The target was a bacterial nuclease, or one domain of it: MDGDTFWLNGVKIRIADIDTPEISEPRCDYEYQLGMRATYRLVELLNDGPFELTTIGSRDEDQYGRKLRVVTRGGRSLGDQLVSEGLARTWTGRREPWC

The starting antibody Fv, numbered sequentially along each chain: VH: EVQLVESGGGLVQPGGSLRLSCAASGFTLSYYIMNWVRQAPGKGLEWVGEIIGNVYIITTHYAESVKGRFTISRDDSKNSLYLQMNSLKTEDTAVYYCARPIVVKLSGGRRAIALDPWGQGTTVTVSS VL: DIVMTQTPLSLSVTPGQPASISCKSSQSLLLFDDNTFLNWVLQKPGQSPQRLIYEVSNRASGVPDRFSGSGSGTDFTLKISRVEAEDVGVYYCMQVLWLITFGQGTKLEIK

A model of the two together, with the target as the first chain:
């Protein structure tokens, strides 16, 4: 339900190489606004054409049952695109605060 | 009282430069995605650009009509937003506003985004 | 860019009569069947723009109940049930889903 998750054929995908602001329980207005921007942009990027899903490391799912995948198009990460636009951060192993 | 006050407008020749300021009071400017919006004489509102970010990453976006010529910045110690305008053209003649997006809580836990406040505007005239 | 198209671009209305303004977006402003990112802004003569309606139908504080907004997806309407002299100005629809864009504006005048 945010800029780093989406549904594909009934399966919930977590984009494993990034983190985006929370929209369900945001800590401030900025986090909500940026999170909604990231969510809109992700939908637009996914709808722009075909993409590939690859795993990162050996892990298939997170603790919530979401499939952990890097999303690429022509060898380029869509997650990195969101980072370059200021809508996400590269995942470092922990969630950094937005406010 | 929450307020935005623009300044720095004036008369400038084509090809010239001008820097606009937007002073914020009653809120911390860096907690918001701040926007510049302009209005040419007798015309409608046109979004100019935005500045996103706080202590981690600063990102800006611009309308195509100003990209490469205008730069948005801010000074958090002065709680102020800036618009540096270079290579000015006659079509840049306008009143320039800064505006703050806010989140408004709705019933049922939903949220909406609105612009509030708007500044009073500062006038830029680009004329030979 | 999300293009916002307003009709009409001007209205001349007898006081006490209704007014209606249409706004269409080039793509849906609805995200996940939940939020619709459509606002209306009013600019009274000689003043800065001010918020009027947010999220399609929610009146900002101080806005009279003769103003109402409706619509969904790509098609939106602002109605004034009985126009008063203080309602003169230019009305803009505005999307806040992505990088902000405005409709052309509808100038409301009293006949």
């Amino acid at each position: 339900m945010d800029g780093d998750t989406f549904w594909l054929n009934g399966v919930k995908i977590r984009i494993a190489d990034i983190d985006t602001p929370e929209i369900s329980e945001p800590r401030c207005d900025y986090e909500y606004q940026l999170g909604m921007r990231a969510t809109y942009r992700l939908v637009e990027l996914l709808n722009d054409g075909p993409f590939e899903l690859t795993t990162i490391g050996s892990r298939d799912e997170d603790q919530y049952g979401r499939k952990l995948r890097v999303v690429t198009r022509g060898g380029r990460s869509l997650g990195d695109q969101l980072v370059s636009e200021g809508l996400a951060r590269t995942w470092t192993g922990r969630r950094e605060p937005w406010c | 009282e929450v307020q935005l006050v623009e300044s720095g407008g004036g008369l400038v020749q084509p090809g010239g430069s001008l820097r606009l300021s937007c002073a914020a009071s009653g809120f911390t400017l860096s907690y918001y995605i701040m926007n510049w919006v302009r209005q040419a004489p007798g015309k409608g509102l046109e979004w100019v650009g935005e500045i996103i970010g706080n202590v981690y990453i600063i990102t800006t976006h611009y309308a195509e009509s100003v990209k490469g010529r205008f730069t948005i910045s801010r000074d958090d110690s002065k709680n102020s937003l800036y618009l540096q305008m270079n290579s000015l053209k006659t079509e840049d003649t306008a009143v320039y506003y800064c505006a703050r997006p806010i989140v408004v809580k709705l019933s049922g836990g939903r949220r909406a985004i609105a612009l509030d406040p708007w500044g009073q505007g500062t006038t830029v005239t680009v004329s030979s | 860019d999300i293009v916002m198209t307003q009709t009409p671009l001007s209205l001349s209305v007898t006081p006490g009569q209704p007014a209606s303004i249409s706004c269409k977006s080039s793509q849906s402003l609805l995200l996940f069947d939940d939020n619709t990112f459509l606002n209306w802004v009013l600019q009274k003569p000689g003043q800065s723009p001010q918020r009027l309606i947010y999220e399609v139908s929610n009146r900002a504080s101080g806005v009279p109940d003769r103003f109402s907004g409706s619509g969904s997806g790509t098609d939106f309407t602002l109605k004034i049930s009985r126009v008063e002299a203080e309602d003169v100005g230019v009305y803009y629809c505005m999307q806040v889903l992505w990088l902000i864009t405005f409709g052309q504006g509808t100038k409301l005048e009293i006949k």

All structures and outcomes were computed rather than measured, with binding changes reflecting how a structure prediction model scored each variant's interface.

## Round 1: Light-chain N35Y

The substitution N35Y replaced light-chain Asn35, which hydrogen-bonded to target Tyr32. The variant was about level by the score, so the starting antibody remained the working design. The tyrosine gave up that bond and rested against target Met36, which light-chain Leu31 no longer touched, probably an even trade.

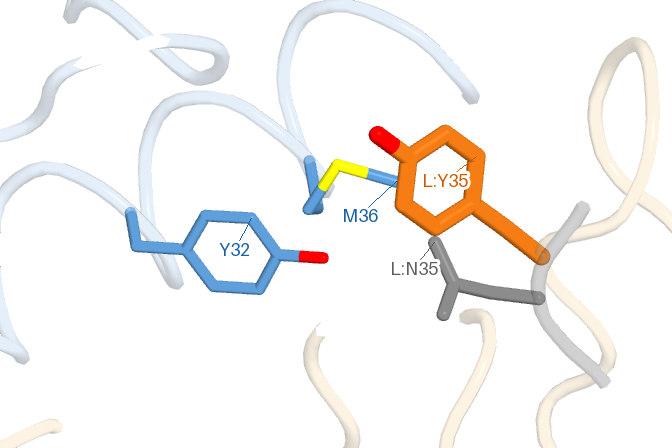
Light-chain N35Y near target Tyr32 and Met36, with the old side chain gray, the new one orange and target residues blue. The close-ups each come from a single predicted structure, whose polar contacts are dashed; some don't hold up in repeat predictions, and the text doesn't count them.

## Round 2: Light-chain N35H and W98K

Light-chain N35H revisited that position, while W98K replaced a tryptophan lying against target Arg37, Tyr40, Arg41 and Leu87. Predicted binding hardly moved, and neither was kept. The histidine touched target Met36, and the lysine retained target Tyr40 while forming a salt bridge with Glu44, which may have offset the lost packing.

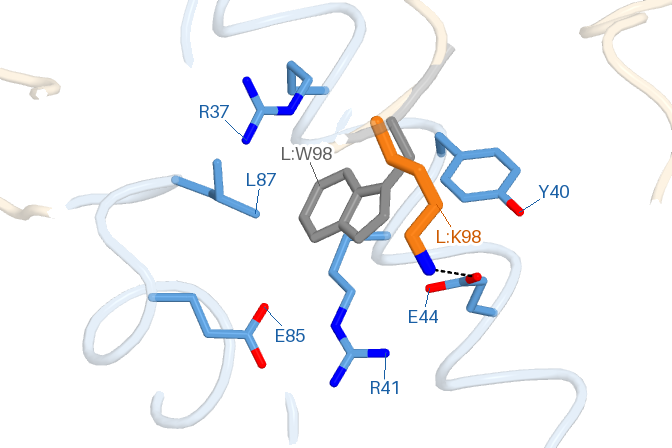
Light-chain W98K among target Arg37, Tyr40, Arg41, Glu44 and Leu87.

## Round 3: Heavy-chain R111F

Heavy-chain Arg111 leaned on target Pro26 and Tyr32, and R111F made it aromatic. The result was comparable by the score and was set aside. Phenylalanine touched the same residues, suggesting that packing mattered more here than positive charge.

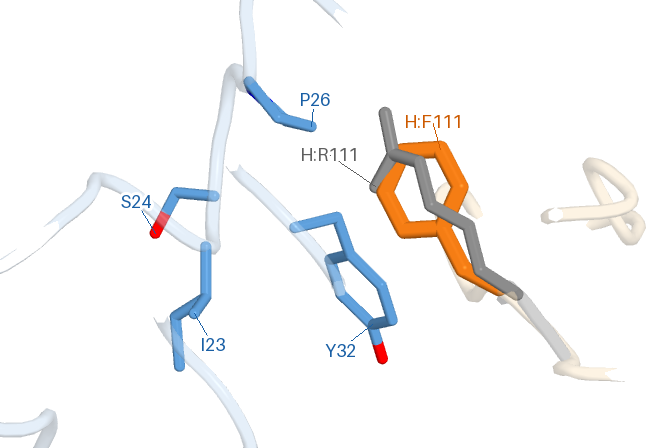
Heavy-chain R111F beside target Pro26 and Tyr32.

## Round 4: Heavy-chain R111L, light-chain L99T

Heavy-chain R111L changed the same arginine, and light-chain L99T changed a leucine that only grazed target Arg37. Expected binding was similar, so the working design stood. The new leucine preserved the packing and added a backbone hydrogen bond to target Tyr32, while the threonine stayed peripheral. Again the arginine's charge seemed dispensable.

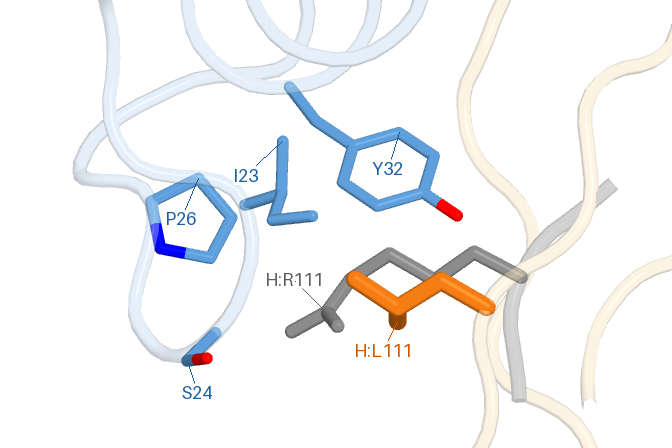
Heavy-chain R111L beside target Pro26 and Tyr32.

## Round 5: Heavy-chain V103Y and R111D

Heavy-chain Val103 sat against target Asp29 and Tyr32, its backbone hydrogen-bonded to Asp29. V103Y enlarged it, while R111D placed an acid by target Pro26 and Tyr32. The pair was far inferior by the score and was dropped. No reliable binding arrangement emerged, so crowding by the tyrosine or an unwelcome charge could only be conjectured.

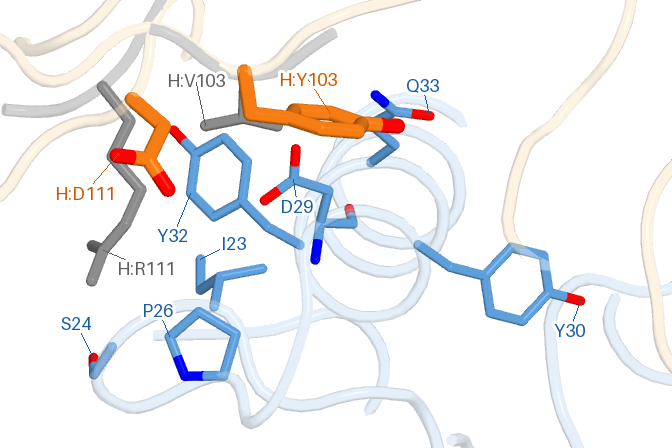
Heavy-chain V103Y and R111D overlaid on the working design's pose, near target Pro26, Asp29 and Tyr32.

## Round 6: Heavy-chain I52H

I52H replaced heavy-chain Ile52, which contacted target Tyr30 and Leu34. This variant was expected to be a far stronger binder and became the working design. Histidine retained both contacts and added a hydrogen bond to target Tyr30. A ring able both to pack and to hydrogen-bond probably suited this spot better than a purely nonpolar side chain.

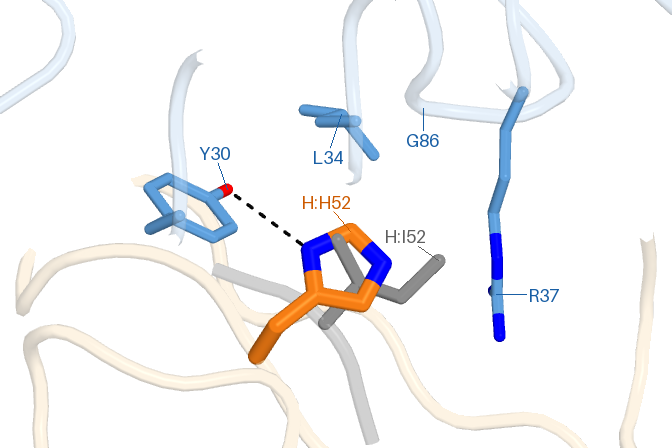
Heavy-chain I52H among target Tyr30, Leu34, Arg37 and Gly86.

## Round 7: Heavy-chain Y31D, light-chain F32L

Heavy-chain Y31D replaced a tyrosine that brushed target Tyr30, and light-chain F32L a phenylalanine against target Met1 and Thr39. The combination was superior by the score, and both were carried forward. The aspartate remained marginal and the leucine kept target Thr39. Elsewhere, heavy-chain Pro101 gained a backbone hydrogen bond to target Gln33. A subtle resettling may have helped, but neither substitution could be credited alone.

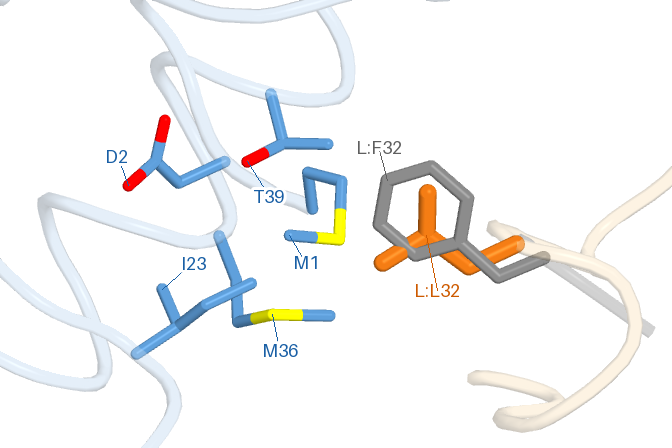
Light-chain F32L near target Met1, Met36 and Thr39.

## Round 8: Light-chain L97T and W98E

Light-chain L97T and W98E replaced neighbors that both touched target Tyr40, the tryptophan also reaching Arg37, Arg41 and Leu87. A far weaker binder was expected, and the pair was discarded. The antibody could not be placed with confidence. Stripping nonpolar surface from adjacent positions, with an acid introduced near target Glu44, was a plausible cause.

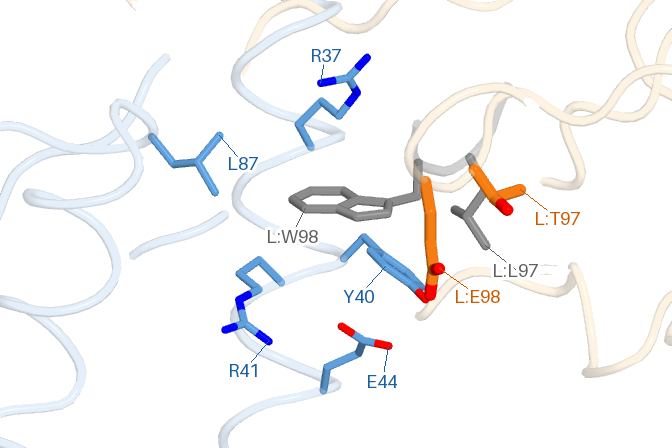
Light-chain L97T and W98E overlaid on the working design's pose, near target Arg37, Tyr40, Arg41 and Glu44.

## Round 9: Heavy-chain Y56I and P101K

Heavy-chain Y56I altered a residue by now without a stable target contact, and P101K altered the proline against target Gln33. The variant was inferior by the score and was not adopted. The isoleucine found no partner. The lysine maintained the proline's contacts but brought positive charge close to target Arg37, making repulsion a likely explanation.

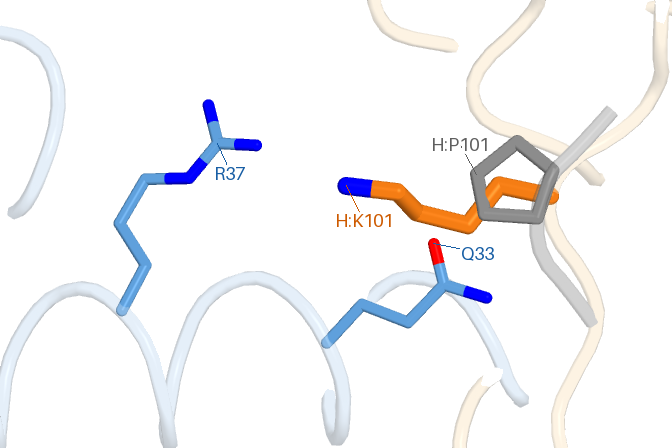
Heavy-chain P101K beside target Gln33 and Arg37.

## Round 10: Heavy-chain V103I and R111Y

Heavy-chain V103I enlarged the valine touching target Asp29, Tyr32 and Gln33, while R111Y replaced the arginine on Pro26 and Tyr32. Expected to be a weaker binder, this variant was left behind. The tyrosine kept the packing and added a backbone hydrogen bond to target Tyr32, but the isoleucine lost target Gln33. Since heavy-chain position 111 had tolerated a ring before, suspicion fell more on V103I.

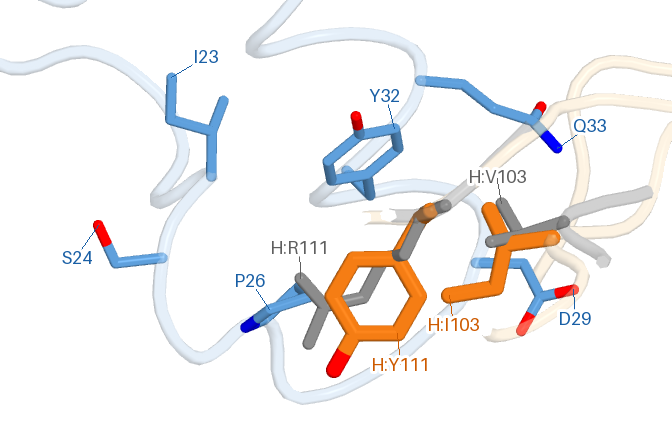
Heavy-chain V103I and R111Y near target Pro26, Asp29, Tyr32 and Gln33.

## Round 11: Heavy-chain R111F, light-chain W98D

Heavy-chain R111F returned beside target Pro26 and Tyr32, joined by light-chain W98D at the tryptophan spanning target Arg37, Tyr40, Arg41 and Leu87. The pair proved inferior by the score and was rejected. Phenylalanine preserved its position's contacts, whereas aspartate held only target Tyr40. R111F alone had been neutral earlier, so W98D probably caused the decline.

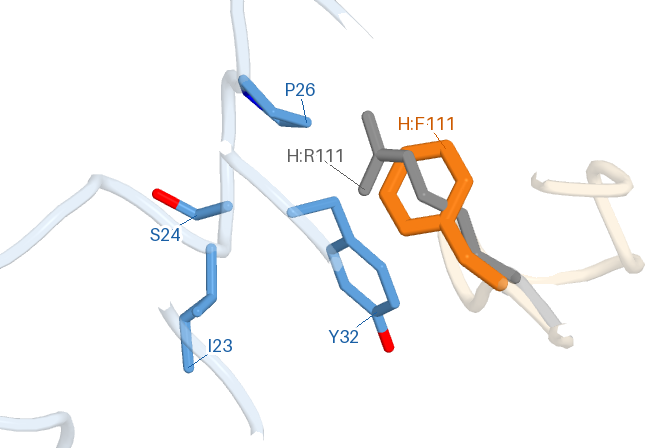
Heavy-chain R111F with target Ile23, Ser24, Pro26 and Tyr32.

## Round 12: Heavy-chain G53S

G53S added a side chain to heavy-chain Gly53, whose backbone hydrogen-bonded to target Tyr30. The score was essentially unchanged, and glycine stayed. Serine exchanged that bond for packing, while heavy-chain Asp31 formed a backbone hydrogen bond with the same tyrosine, perhaps compensating.

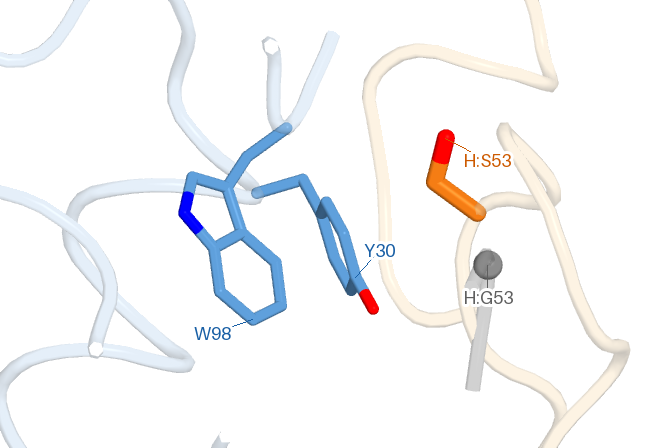
Heavy-chain G53S near target Tyr30 and Trp98.

## Round 13: Heavy-chain R111I, light-chain L97I

Heavy-chain R111I changed the contact with target Pro26 and Tyr32, and light-chain L97I the contact with target Tyr40. Predicted binding held steady, and neither was retained. Heavy-chain Ile111 lost target Pro26, while light-chain Ile97 added target Met36 and Arg37. Gains and losses apparently balanced.

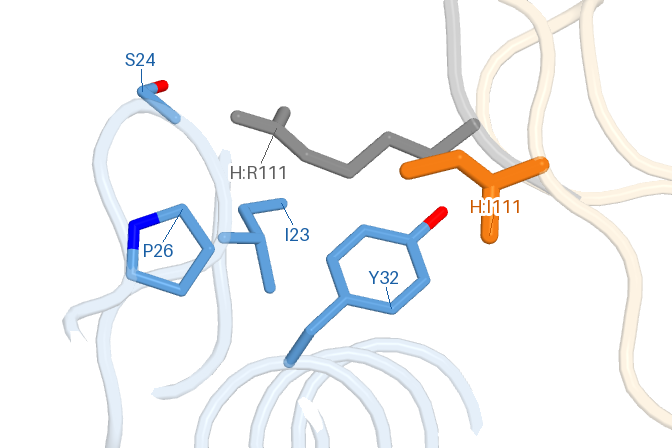
Heavy-chain R111I beside target Pro26 and Tyr32.

## Round 14: Heavy-chain Y56F, light-chain L97F

Heavy-chain Y56F modified a tyrosine with no lasting target partner, and light-chain L97F enlarged the leucine on target Tyr40. The outcome was inferior by the score, leaving the working design unchanged. Heavy-chain Phe56 remained unengaged. Light-chain Phe97 still met target Tyr40, but the adjacent tryptophan lost target Arg41, suggesting that the added bulk disturbed nearby packing.

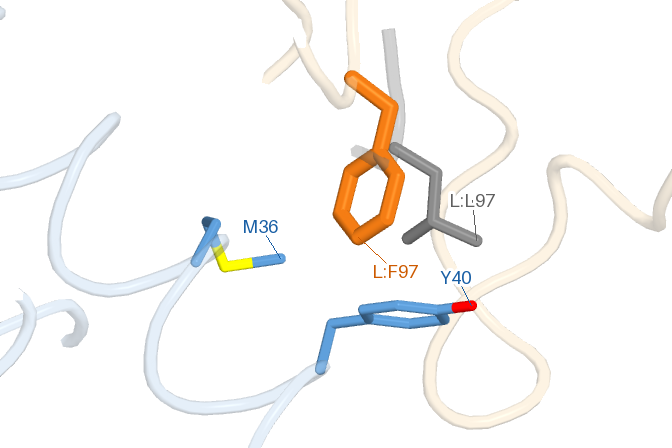
Light-chain L97F beside target Met36 and Tyr40.

## Round 15: Heavy-chain V55D and P101G

Heavy-chain V55D replaced a valine lacking any consistent contact, and P101G removed the proline that lay against and hydrogen-bonded to target Gln33. The variant was expected to be a stronger binder, and both substitutions entered the working design. Aspartate formed a salt bridge with target Arg89. Glycine scarcely reached target Gln33, but heavy-chain Ile33 gained contact with both Gln33 and Arg37. The charge pairing, the extra room or both may have helped.

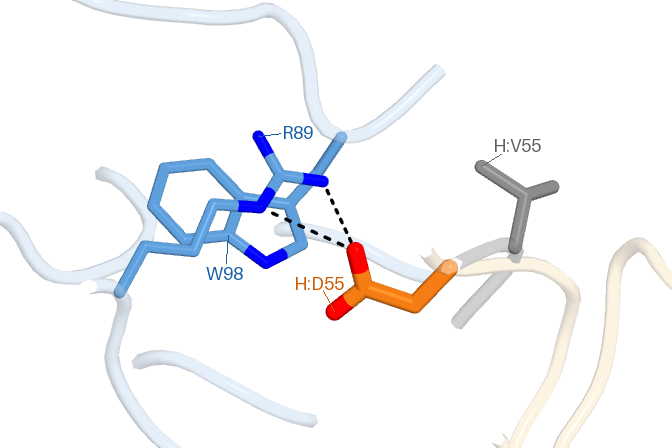
Heavy-chain V55D near target Arg89 and Trp98.

## Round 16: Heavy-chain G101S and I113L

Heavy-chain G101S changed the glycine skimming target Gln33, and I113L reshaped a residue against target Tyr32 and Gln33. The variant roughly tied by the score and was not kept. Serine remained marginal and leucine preserved both contacts, so these modest changes seemed easily accommodated.

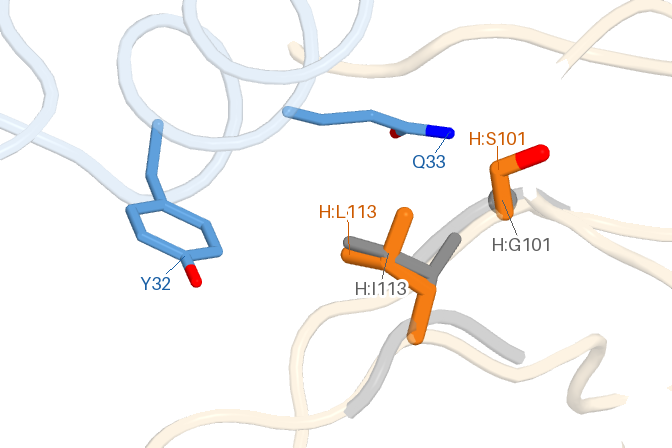
Heavy-chain G101S and I113L beside target Tyr32 and Gln33.

## Round 17: Heavy-chain G53Y and G101Q

Heavy-chain G53Y replaced the glycine hydrogen-bonded to target Tyr30, and G101Q the one near target Gln33. A weaker binder was expected, so both glycines stayed. Glutamine hydrogen-bonded to target Gln33, but tyrosine lost the backbone bond. Heavy-chain His52 shifted from target Leu34 and Gly86 toward Tyr30, and heavy-chain Ile33 lost target Arg37. Bulk at either site may have displaced useful packing.

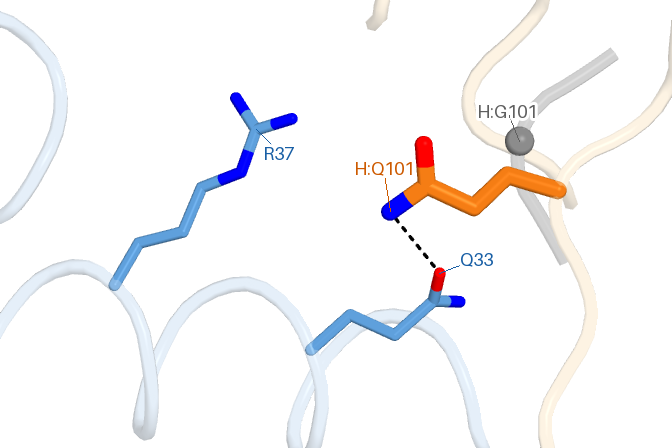
Heavy-chain G101Q beside target Gln33 and Arg37.

## Round 18: Heavy-chain Y32M and V103Q

Heavy-chain Y32M replaced a tyrosine at the fringe of target Tyr30, and V103Q replaced the valine against target Asp29 and Tyr32. Far inferior by the score, the pair was abandoned. There was no dependable structure to explain why, although the result echoed the other variants that enlarged this valine.

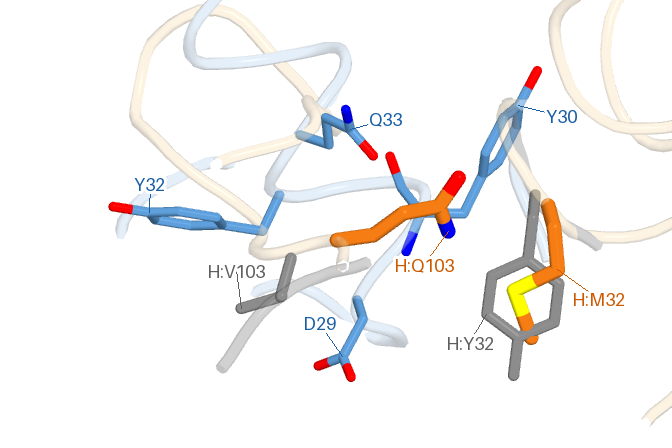
Heavy-chain Y32M and V103Q overlaid on the working design's pose, near target Asp29, Tyr30, Tyr32 and Gln33.

## What the predictions favored

The best design came from round 15 and was far superior to the start by the score. It carried heavy-chain Y31D, I52H, V55D and P101G, with light-chain F32L.

Its sequence was: VH: EVQLVESGGGLVQPGGSLRLSCAASGFTLSDYIMNWVRQAPGKGLEWVGEIHGNDYIITTHYAESVKGRFTISRDDSKNSLYLQMNSLKTEDTAVYYCARGIVVKLSGGRRAIALDPWGQGTTVTVSS VL: DIVMTQTPLSLSVTPGQPASISCKSSQSLLLLDDNTFLNWVLQKPGQSPQRLIYEVSNRASGVPDRFSGSGSGTDFTLKISRVEAEDVGVYYCMQVLWLITFGQGTKLEIK

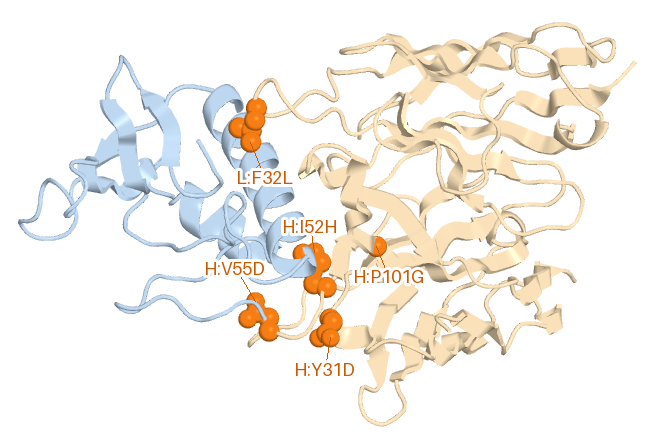
The final complex, with the target pale blue, the antibody pale orange and side chains differing from the start shown as orange spheres.

On the heavy chain, the predictions most clearly favored histidine at 52, which finally lay against target Leu34 and Gly86 without its earlier hydrogen bond. Acids at heavy-chain 50 and 55 paired with target Arg37 and Arg89, respectively, and heavy-chain Lys105 with target Asp29. Heavy-chain Ile33, Val103 and Ile113 supplied aliphatic packing along the target helix around Gln33. Glycine or serine suited heavy-chain 53 and 101, while 111 accepted arginine, phenylalanine, leucine or isoleucine.

On the light chain, the predictions favored nonpolar cover for target Met36, Thr39 and Tyr40, supplied by Leu31, Leu32, Phe37 and leucine or isoleucine at 97. Tryptophan at light-chain 98 gave broad contact, though lysine reaching target Glu44 was tolerated.

The features to avoid were less certain, because all came from paired substitutions. The predictions disfavored acids at light-chain 98, a ring at light-chain 97 or heavy-chain 53, long side chains at heavy-chain 101, and residues larger than valine at heavy-chain 103.